Designing a minibinder for a PIN domain protein

A methionine on one of the target's helices lies in a stretch of nonpolar side chains, bordered by loops and charged residues. The target is a PIN domain-containing protein from Pseudomonadota, possibly a single domain of it, and the binder has 87 residues. All structures and outcomes here come from model predictions, and none from experiment.

Target sequence: MAQKKLIIDTNLLLLLVIGAVEGGRHIKNSKRLNKFTLQDYQTVIDVMVNHQEVCITPYIAAEVSNLIDLRGYAARLAYETARILFAQFRQVHSDIATDSAQDTFLAYGLTDSSLVRLAADHTILTDDQRLFGALFSACAENILPFEVVRKVRN

Starting binder: MSRNEKLLMIIYVIYEVFMYYSGPFMALEDIEEEIEEAREESGGSSDEEFDELEEELDEEFEALHNETRRELEAKIEAVDKIAEAEQ

Predicted structure:
């Protein structure tokens, strides 16, 4: 199977940003990410190796930048990482009216609704178990649950 | 070099540069913690002296951050040049 385009969901992209800082020592200090390890950081990178392109929606970029929960200079390094990576990812066009019109918006909000739409053309790497049903209904073959990848890689 | 290969090189550069400077950042963070503990033990006396120490420490943090950023920018520029040469 040719795996071409990858979208990394917010939590795992935040892990990629925070895990780059000082050898990953701040992962445990993030309330949102303290369930992850440095091995999980590496696992996200290993998934990226297997794709031709990593894409981002404006919704995910906004969420990641708002969710950096480090303090002081560690936060500054995380924001430096985020802006560098955002310049390298391919931005996927997203229309707010389109994404908010889907029924999935009423259950999951704007970012997750866009992932359901984009699952037809992108591999979706996510740890959000609440969204799996909608994603699999949209395009099961393109959904990459992080827990599954973690077990195979570990 | 493909777009994805460039992205992965840049991720590697970020991780390695930040890892290289992690020791110095941790040393400054330890000093910051020591100053905070000393201020608490003083019960509010010598606040002006502690404020001066924190200002000097902030200057050291800023200098270290600027050095880290310069090294990061230099290495990312090198990646960009390699990518351009292979196009």
């Amino acid at each position: 199977m040719a795996q071409k385009k990858l979208i990394i969901d917010t939590n795992l992209l935040l892990l990629l940003v925070i895990g780059a800082v000082e050898g990953g020592r701040h992962i445990k200090n993030s309330k949102r990410l303290n369930k992850f390890t440095l091995q999980d950081y590496q696992t996200v990178i290993d998934v990226m190796v297997n794709h031709q392109e990593v894409c981002i929606t404006p919704y995910i970029a906004a969420e990641v930048s708002n969710l950096i929960d480090l303090r002081g200079y560690a936060a500054r390094l995380a924001y430096e990482t985020a802006r560098i990576l955002f310049a390298q990812f391919r931005q996927v066009h997203s229309d707010i009216a389109t994404d908010s019109a889907q029924d999935t918006f009423l259950a999951y909000g704007l970012t997750d609704s866009s992932l359901v739409r984009l699952a037809a053309d992108h591999t979706i790497l996510t740890d959000d178990q609440r969204l799996f049903g909608a994603l699999f209904s949209a395009c099961a073959e393109n959904i990459l649950p992080f827990e599954v990848v973690r077990k195979v890689r570990n | 070099m493909s777009r994805n290969e460039k992205l992965l090189m840049i991720i590697y550069v970020i991780y390695e540069v930040f890892m290289y400077y992690s020791g110095p950042f941790m040393a400054l963070e330890d000093i910051e913690e020591e100053i905070e503990e000393a201020r608490e033990e003083s019960g509010g006396s010598s606040d002006e002296e502690f404020d001066e120490l924190e200002e000097e420490l902030d200057e050291e943090f800023e200098a270290l951050h600027n050095e880290t950023r310069r090294e990061l920018e230099a290495k990312i520029e090198a990646v960009d040049k390699i990518a351009e040469a292979e196009q």

The binder's first helix runs across the site, from target Met48 to Arg25, while its second meets Tyr73, Arg76 and Ile84. Each step changes the binder and is compared with the running best, initially the starting design.

1. What do M26Q and E29W do in the first helix? Prediction: The effect is negative. Gln26 hydrogen-bonds to target Arg25, where methionine packed, but Trp29 gives up glutamate's salt bridge to that arginine and makes little contact in return.

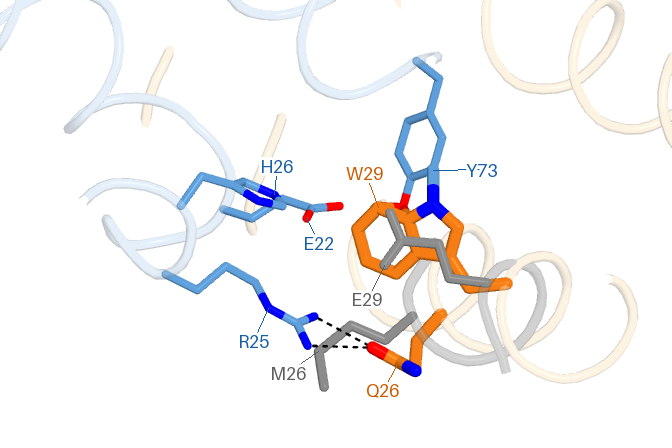
E29W and M26Q near target Glu22 and Arg25, with old side chains gray, new ones orange and target residues blue. Throughout, dashed lines are the polar contacts of just the one model drawn; a bond that most other predictions lack is treated as absent in the text.

2. How do L7N and F61N fare, one in each helix? Prediction: The effect is neutral, so neither is kept. Of leucine's target partners Met48, Val54, Gln88 and Phe89, Asn7 retains only Phe89, and Asn61 only grazes Tyr73. A new backbone hydrogen bond from binder Asn4 to target Gln52 may help compensate.

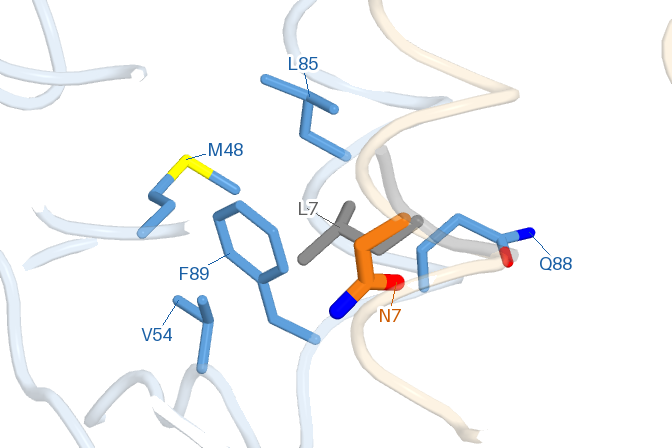
L7N beside target Met48, Val54 and Phe89.

3. What comes of K6D with F61Y? Prediction: Their effect is negative. Tyr61 rests on target Tyr73 as phenylalanine did, and Asp6 loses only a glancing touch on Gln88. The contacts leave the decline unexplained.

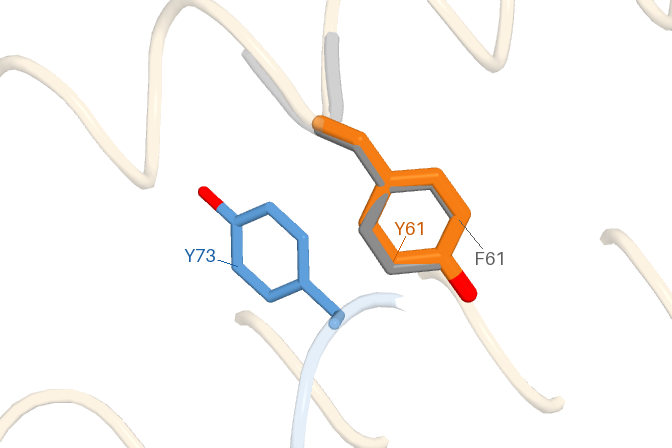
F61Y beside target Tyr73.

4. What about L8K with F61L? Prediction: A strongly negative effect follows. Lys8 keeps target Val49 but loses Met48, and Leu61 leaves Tyr73. Since position 61 could shed most of its contact in step 2, the charge on a nonpolar patch is the likelier problem.

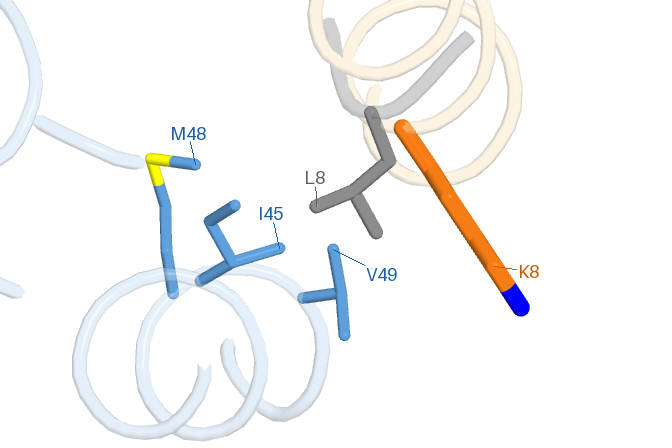
L8K near target Ile45, Met48 and Val49.

5. How does the binder take I11D and L72D? Prediction: The effect is strongly negative, and no reliable pose emerges. Ile11 lay against target Ile45, Met48 and Leu85, and Leu72 against Ile84. Burying carboxylates on these greasy surfaces is probably costly.

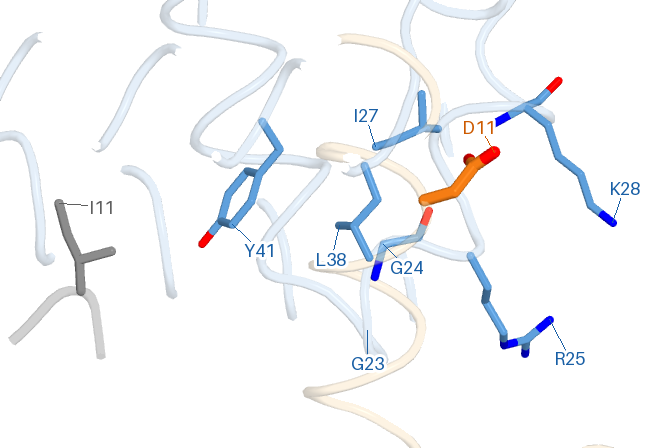
I11D laid onto the earlier design's pose, with target Leu38 and Tyr41 among the residues drawn.

6. What happens with I14L and M26A? Prediction: This pair has a negative effect. Leu14 adds target Leu85 to isoleucine's Thr81 and Ile84, but binder Leu72 loses Ile84, and the short Ala26 scarcely reaches Arg25. Either loss could matter.

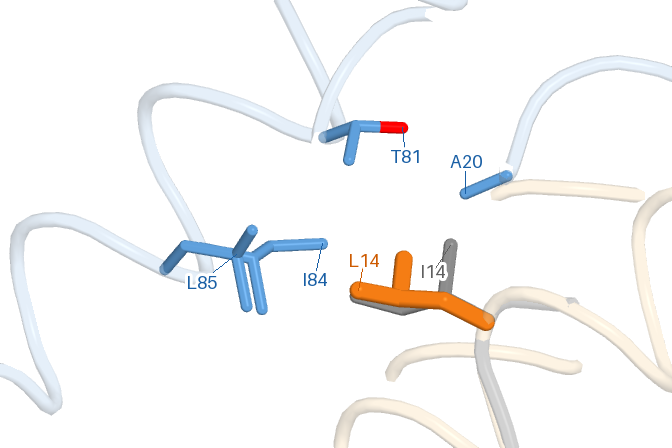
I14L beside target Thr81, Ile84 and Leu85.

7. And the neighboring changes I14Q and Y15A? Prediction: Together their effect is strongly negative, leaving the binding pose uncertain. A polar amide replaces the isoleucine on target Thr81 and Ile84, while alanine removes the ring that covered Ala20, Gly23 and Tyr41. Both plausibly erode the central packing.

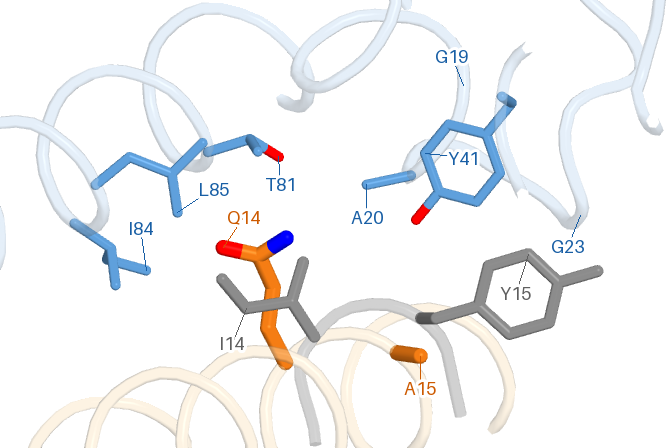
I14Q and Y15A near target Ala20, Tyr41 and Ile84.

8. What follows from E29D and I76T? Prediction: The effect is about neutral, and the running best stands. Asp29 trades the salt bridge with target Arg25, and an unfavorable closeness to Glu22, for contact with Tyr73. Thr76 lets go of Ile84. These outer contacts appear negotiable.

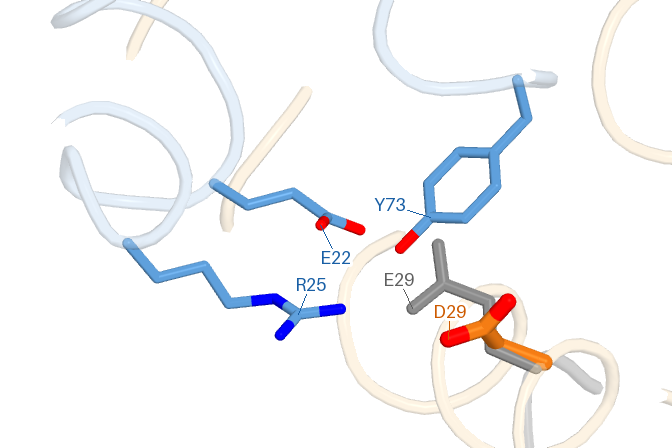
E29D among target Glu22, Arg25 and Tyr73.

9. What do two tyrosines, L8Y and H65Y, bring? Prediction: Their net effect is neutral, so they are not carried forward. Tyr8 keeps target Val49 and swaps Met48 for Ile45. Tyr65 hydrogen-bonds to Glu80 instead of Arg76 and spreads onto Tyr73 and Leu77. A wider footprint need not mean a better design.

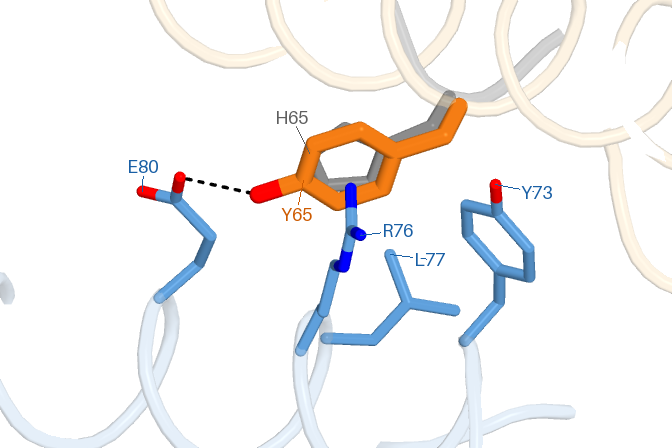
H65Y with target Tyr73, Arg76, Leu77 and Glu80.

10. How do L7F and E62D perform? Prediction: The effect is strongly negative. Phe7 loses target Met48, as do binder Asn4 and Leu8, suggesting that the bulky ring displaces this end of the helix. Asp62 keeps the Arg76 salt bridge and adds a hydrogen bond to Tyr73, but may share the blame.

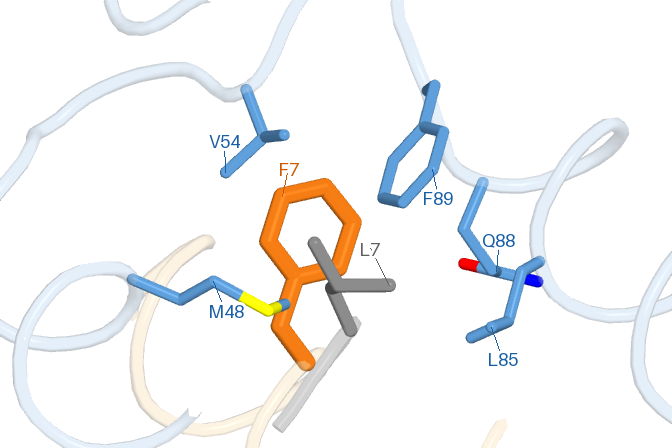
L7F near target Met48, Val54 and Phe89.

11. What if two first-helix rings trade identities, through Y15F and F18Y? Prediction: The effect is positive, and this becomes the running best. Phe15 retains target Ala20, Gly23 and Tyr41 and adds Leu38. Tyr18 still packs against Val21 and Leu77, and now hydrogen-bonds to the Leu77 backbone. The hydroxyl may be better placed here, though neither change is tested alone.

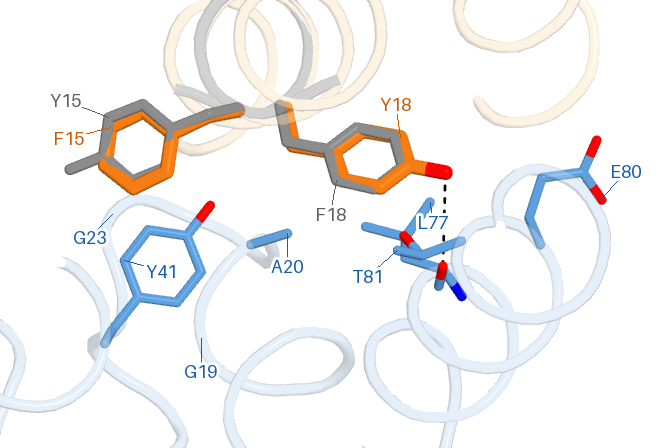
Y15F and F18Y near target Ala20, Tyr41 and Leu77.

12. Where do N4H and Y18V lead? Prediction: They have a strongly negative effect, with no dependable placement of the binder. Asn4 had hydrogen-bonded to the backbone of target Met48 and His51, a geometry histidine may not match. Valine lacks both the reach and the hydroxyl that Tyr18 offered Leu77.

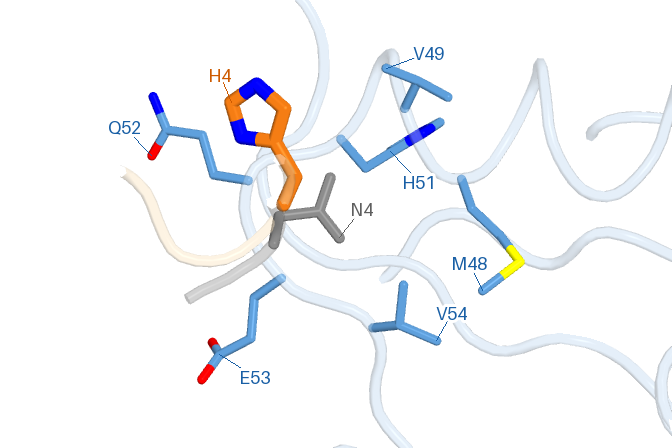
N4H beside target Met48, His51 and Gln52.

13. What results from I11E with I14F? Prediction: The effect proves strongly negative. Glu11 hydrogen-bonds to target Tyr41 but loses Met48 and Leu85, and brings a charge beside Leu16 and Ile45. Phe14 gains Leu85, while binder Phe15 loses Ala20 and Leu72 loses Ile84, possibly through crowding.

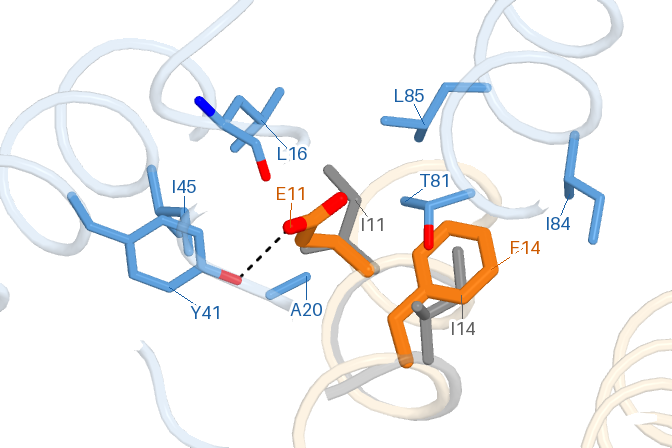
I11E and I14F among target Tyr41, Ile45 and Leu85.

14. How do I14T and L72F turn out? Prediction: Strongly negative is the computed effect, and the pose is unresolved. Both original side chains pressed on target Ile84, one from each helix. A smaller, more polar residue on one side and a bulkier one on the other probably spoil that fit.

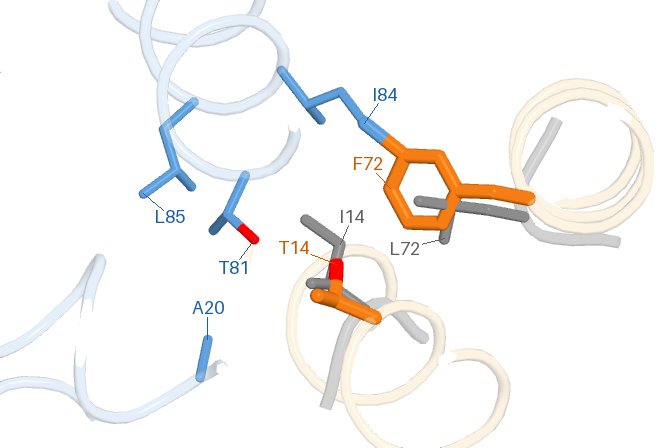
I14T near target Thr81 and Ile84.

15. What do N4Y and I11Y yield? Prediction: The pair's effect is strongly negative. Tyr4 exchanges asparagine's backbone hydrogen bonds to target Met48 and His51 for one to Val49. Tyr11 hydrogen-bonds to Tyr41 and the Leu16 backbone but loses Met48, as does binder Leu8. The rings may be too large to let the helix settle.

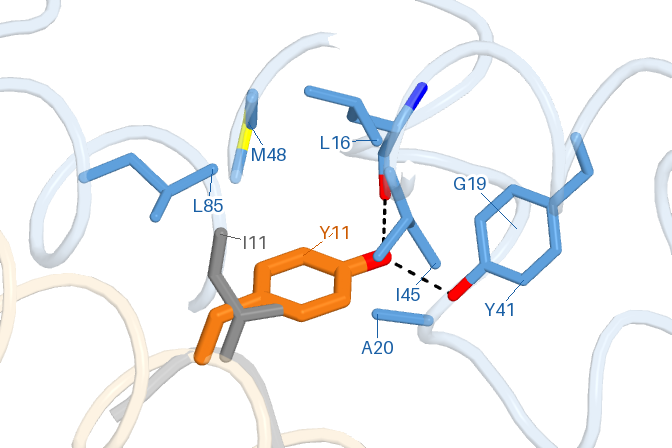
I11Y among target Leu16, Tyr41 and Met48.

16. What is the effect of E34S in the first helix and D58N in the second? Prediction: It is positive, and both join the running best. Neither position touches the target steadily before or after, so contacts offer no explanation. Removing two negative charges might act through the binder's own fold or its overall charge.

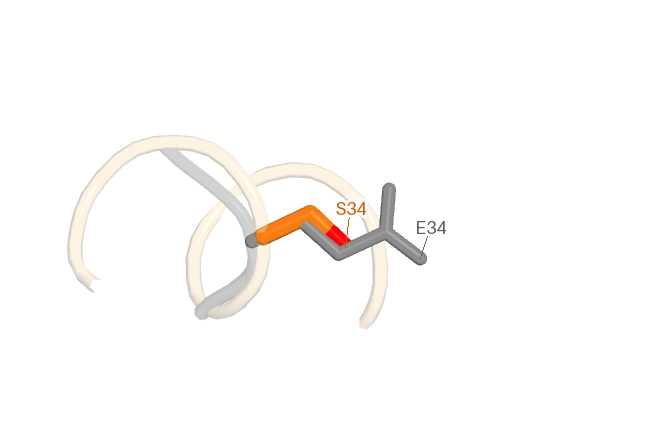
E34S, with no target residue close enough to be drawn.

17. How does Y18W combine with E62D? Prediction: The combination has a strongly negative effect. Trp18 hydrogen-bonds to target Thr81 instead of the Leu77 backbone, and binder Met19 and Ser22 lose Glu22. The shorter Asp62 bonds to Tyr73 and this time forfeits the Arg76 salt bridge. Either change could be responsible.

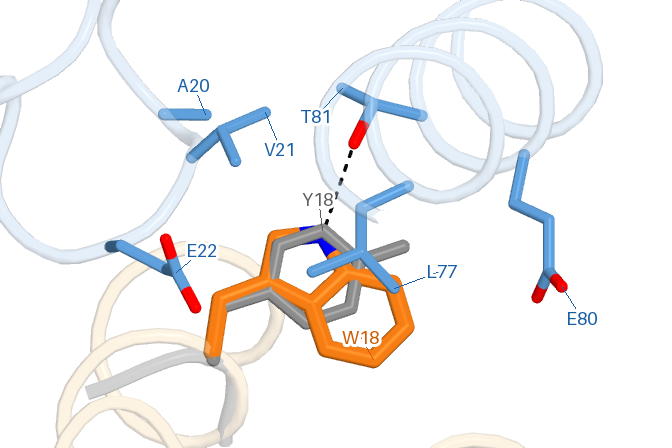
Y18W near target Val21, Leu77 and Thr81.

18. What do I10L and F25Y do? Prediction: Their effect is negative. Leu10 keeps target Gln88, and Tyr25 adds Glu22 to phenylalanine's Tyr73 and Leu77. However, binder Met19 and Ser22 lose Glu22, and His65 loses Leu77, so the added hydroxyl may disturb its neighbors.

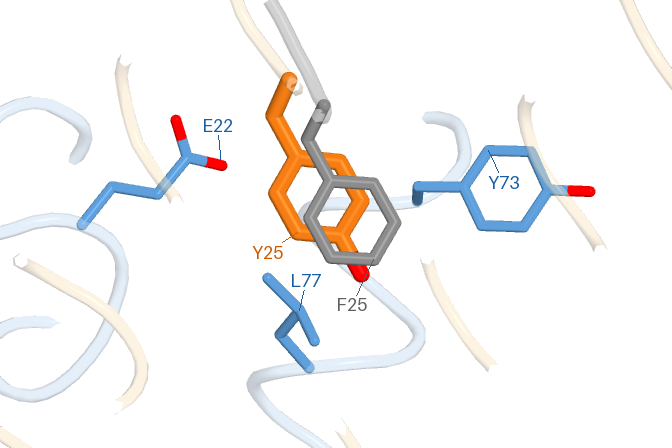
F25Y beside target Glu22, Tyr73 and Leu77.

The best design overall comes from step 16 and carries Y15F, F18Y, E34S and D58N. It is predicted to improve on the start, and its interface is modelled with confidence.

Final binder: MSRNEKLLMIIYVIFEVYMYYSGPFMALEDIEESIEEAREESGGSSDEEFDELEEELNEEFEALHNETRRELEAKIEAVDKIAEAEQ

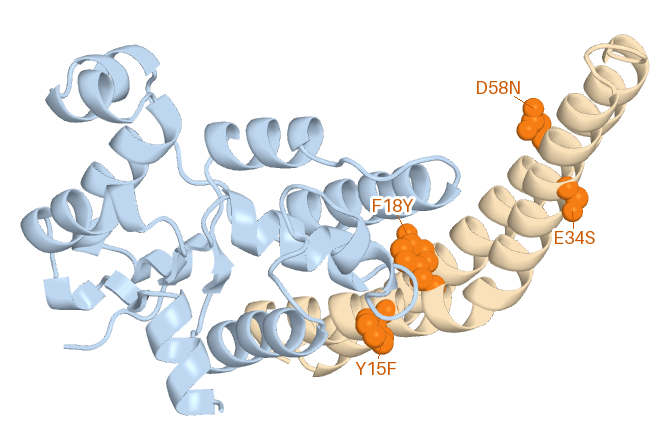
The final complex, with the target pale blue, the binder pale orange and side chains that differ from the start as orange spheres.

What does this target want from a binder? Because changes came in pairs, preferences at single positions are inferences. The predictions favor a closely fitted nonpolar core: binder Ile11 on target Leu16, Met48 and Leu85, Ile14 and Leu72 on Ile84, and an uncharged, hydrophobic residue at position 8 on Val49. They also favor Phe15 over target Ala20 and Tyr41, paired with Tyr18 bonding to the Leu77 backbone.

Around that core, the favored designs keep binder Asn4 against the backbone of target Met48 and His51, Met26 on Arg25, and Glu62 paired with Arg76. Away from the interface they carry Ser34 and Asn58. Binder positions 29, 65 and 76 show some tolerance. The predictions disfavor charges at positions 8, 11 and 72, added bulk at 4, 7 and 11, and every replacement tried for Ile14, even when it brings extra contacts.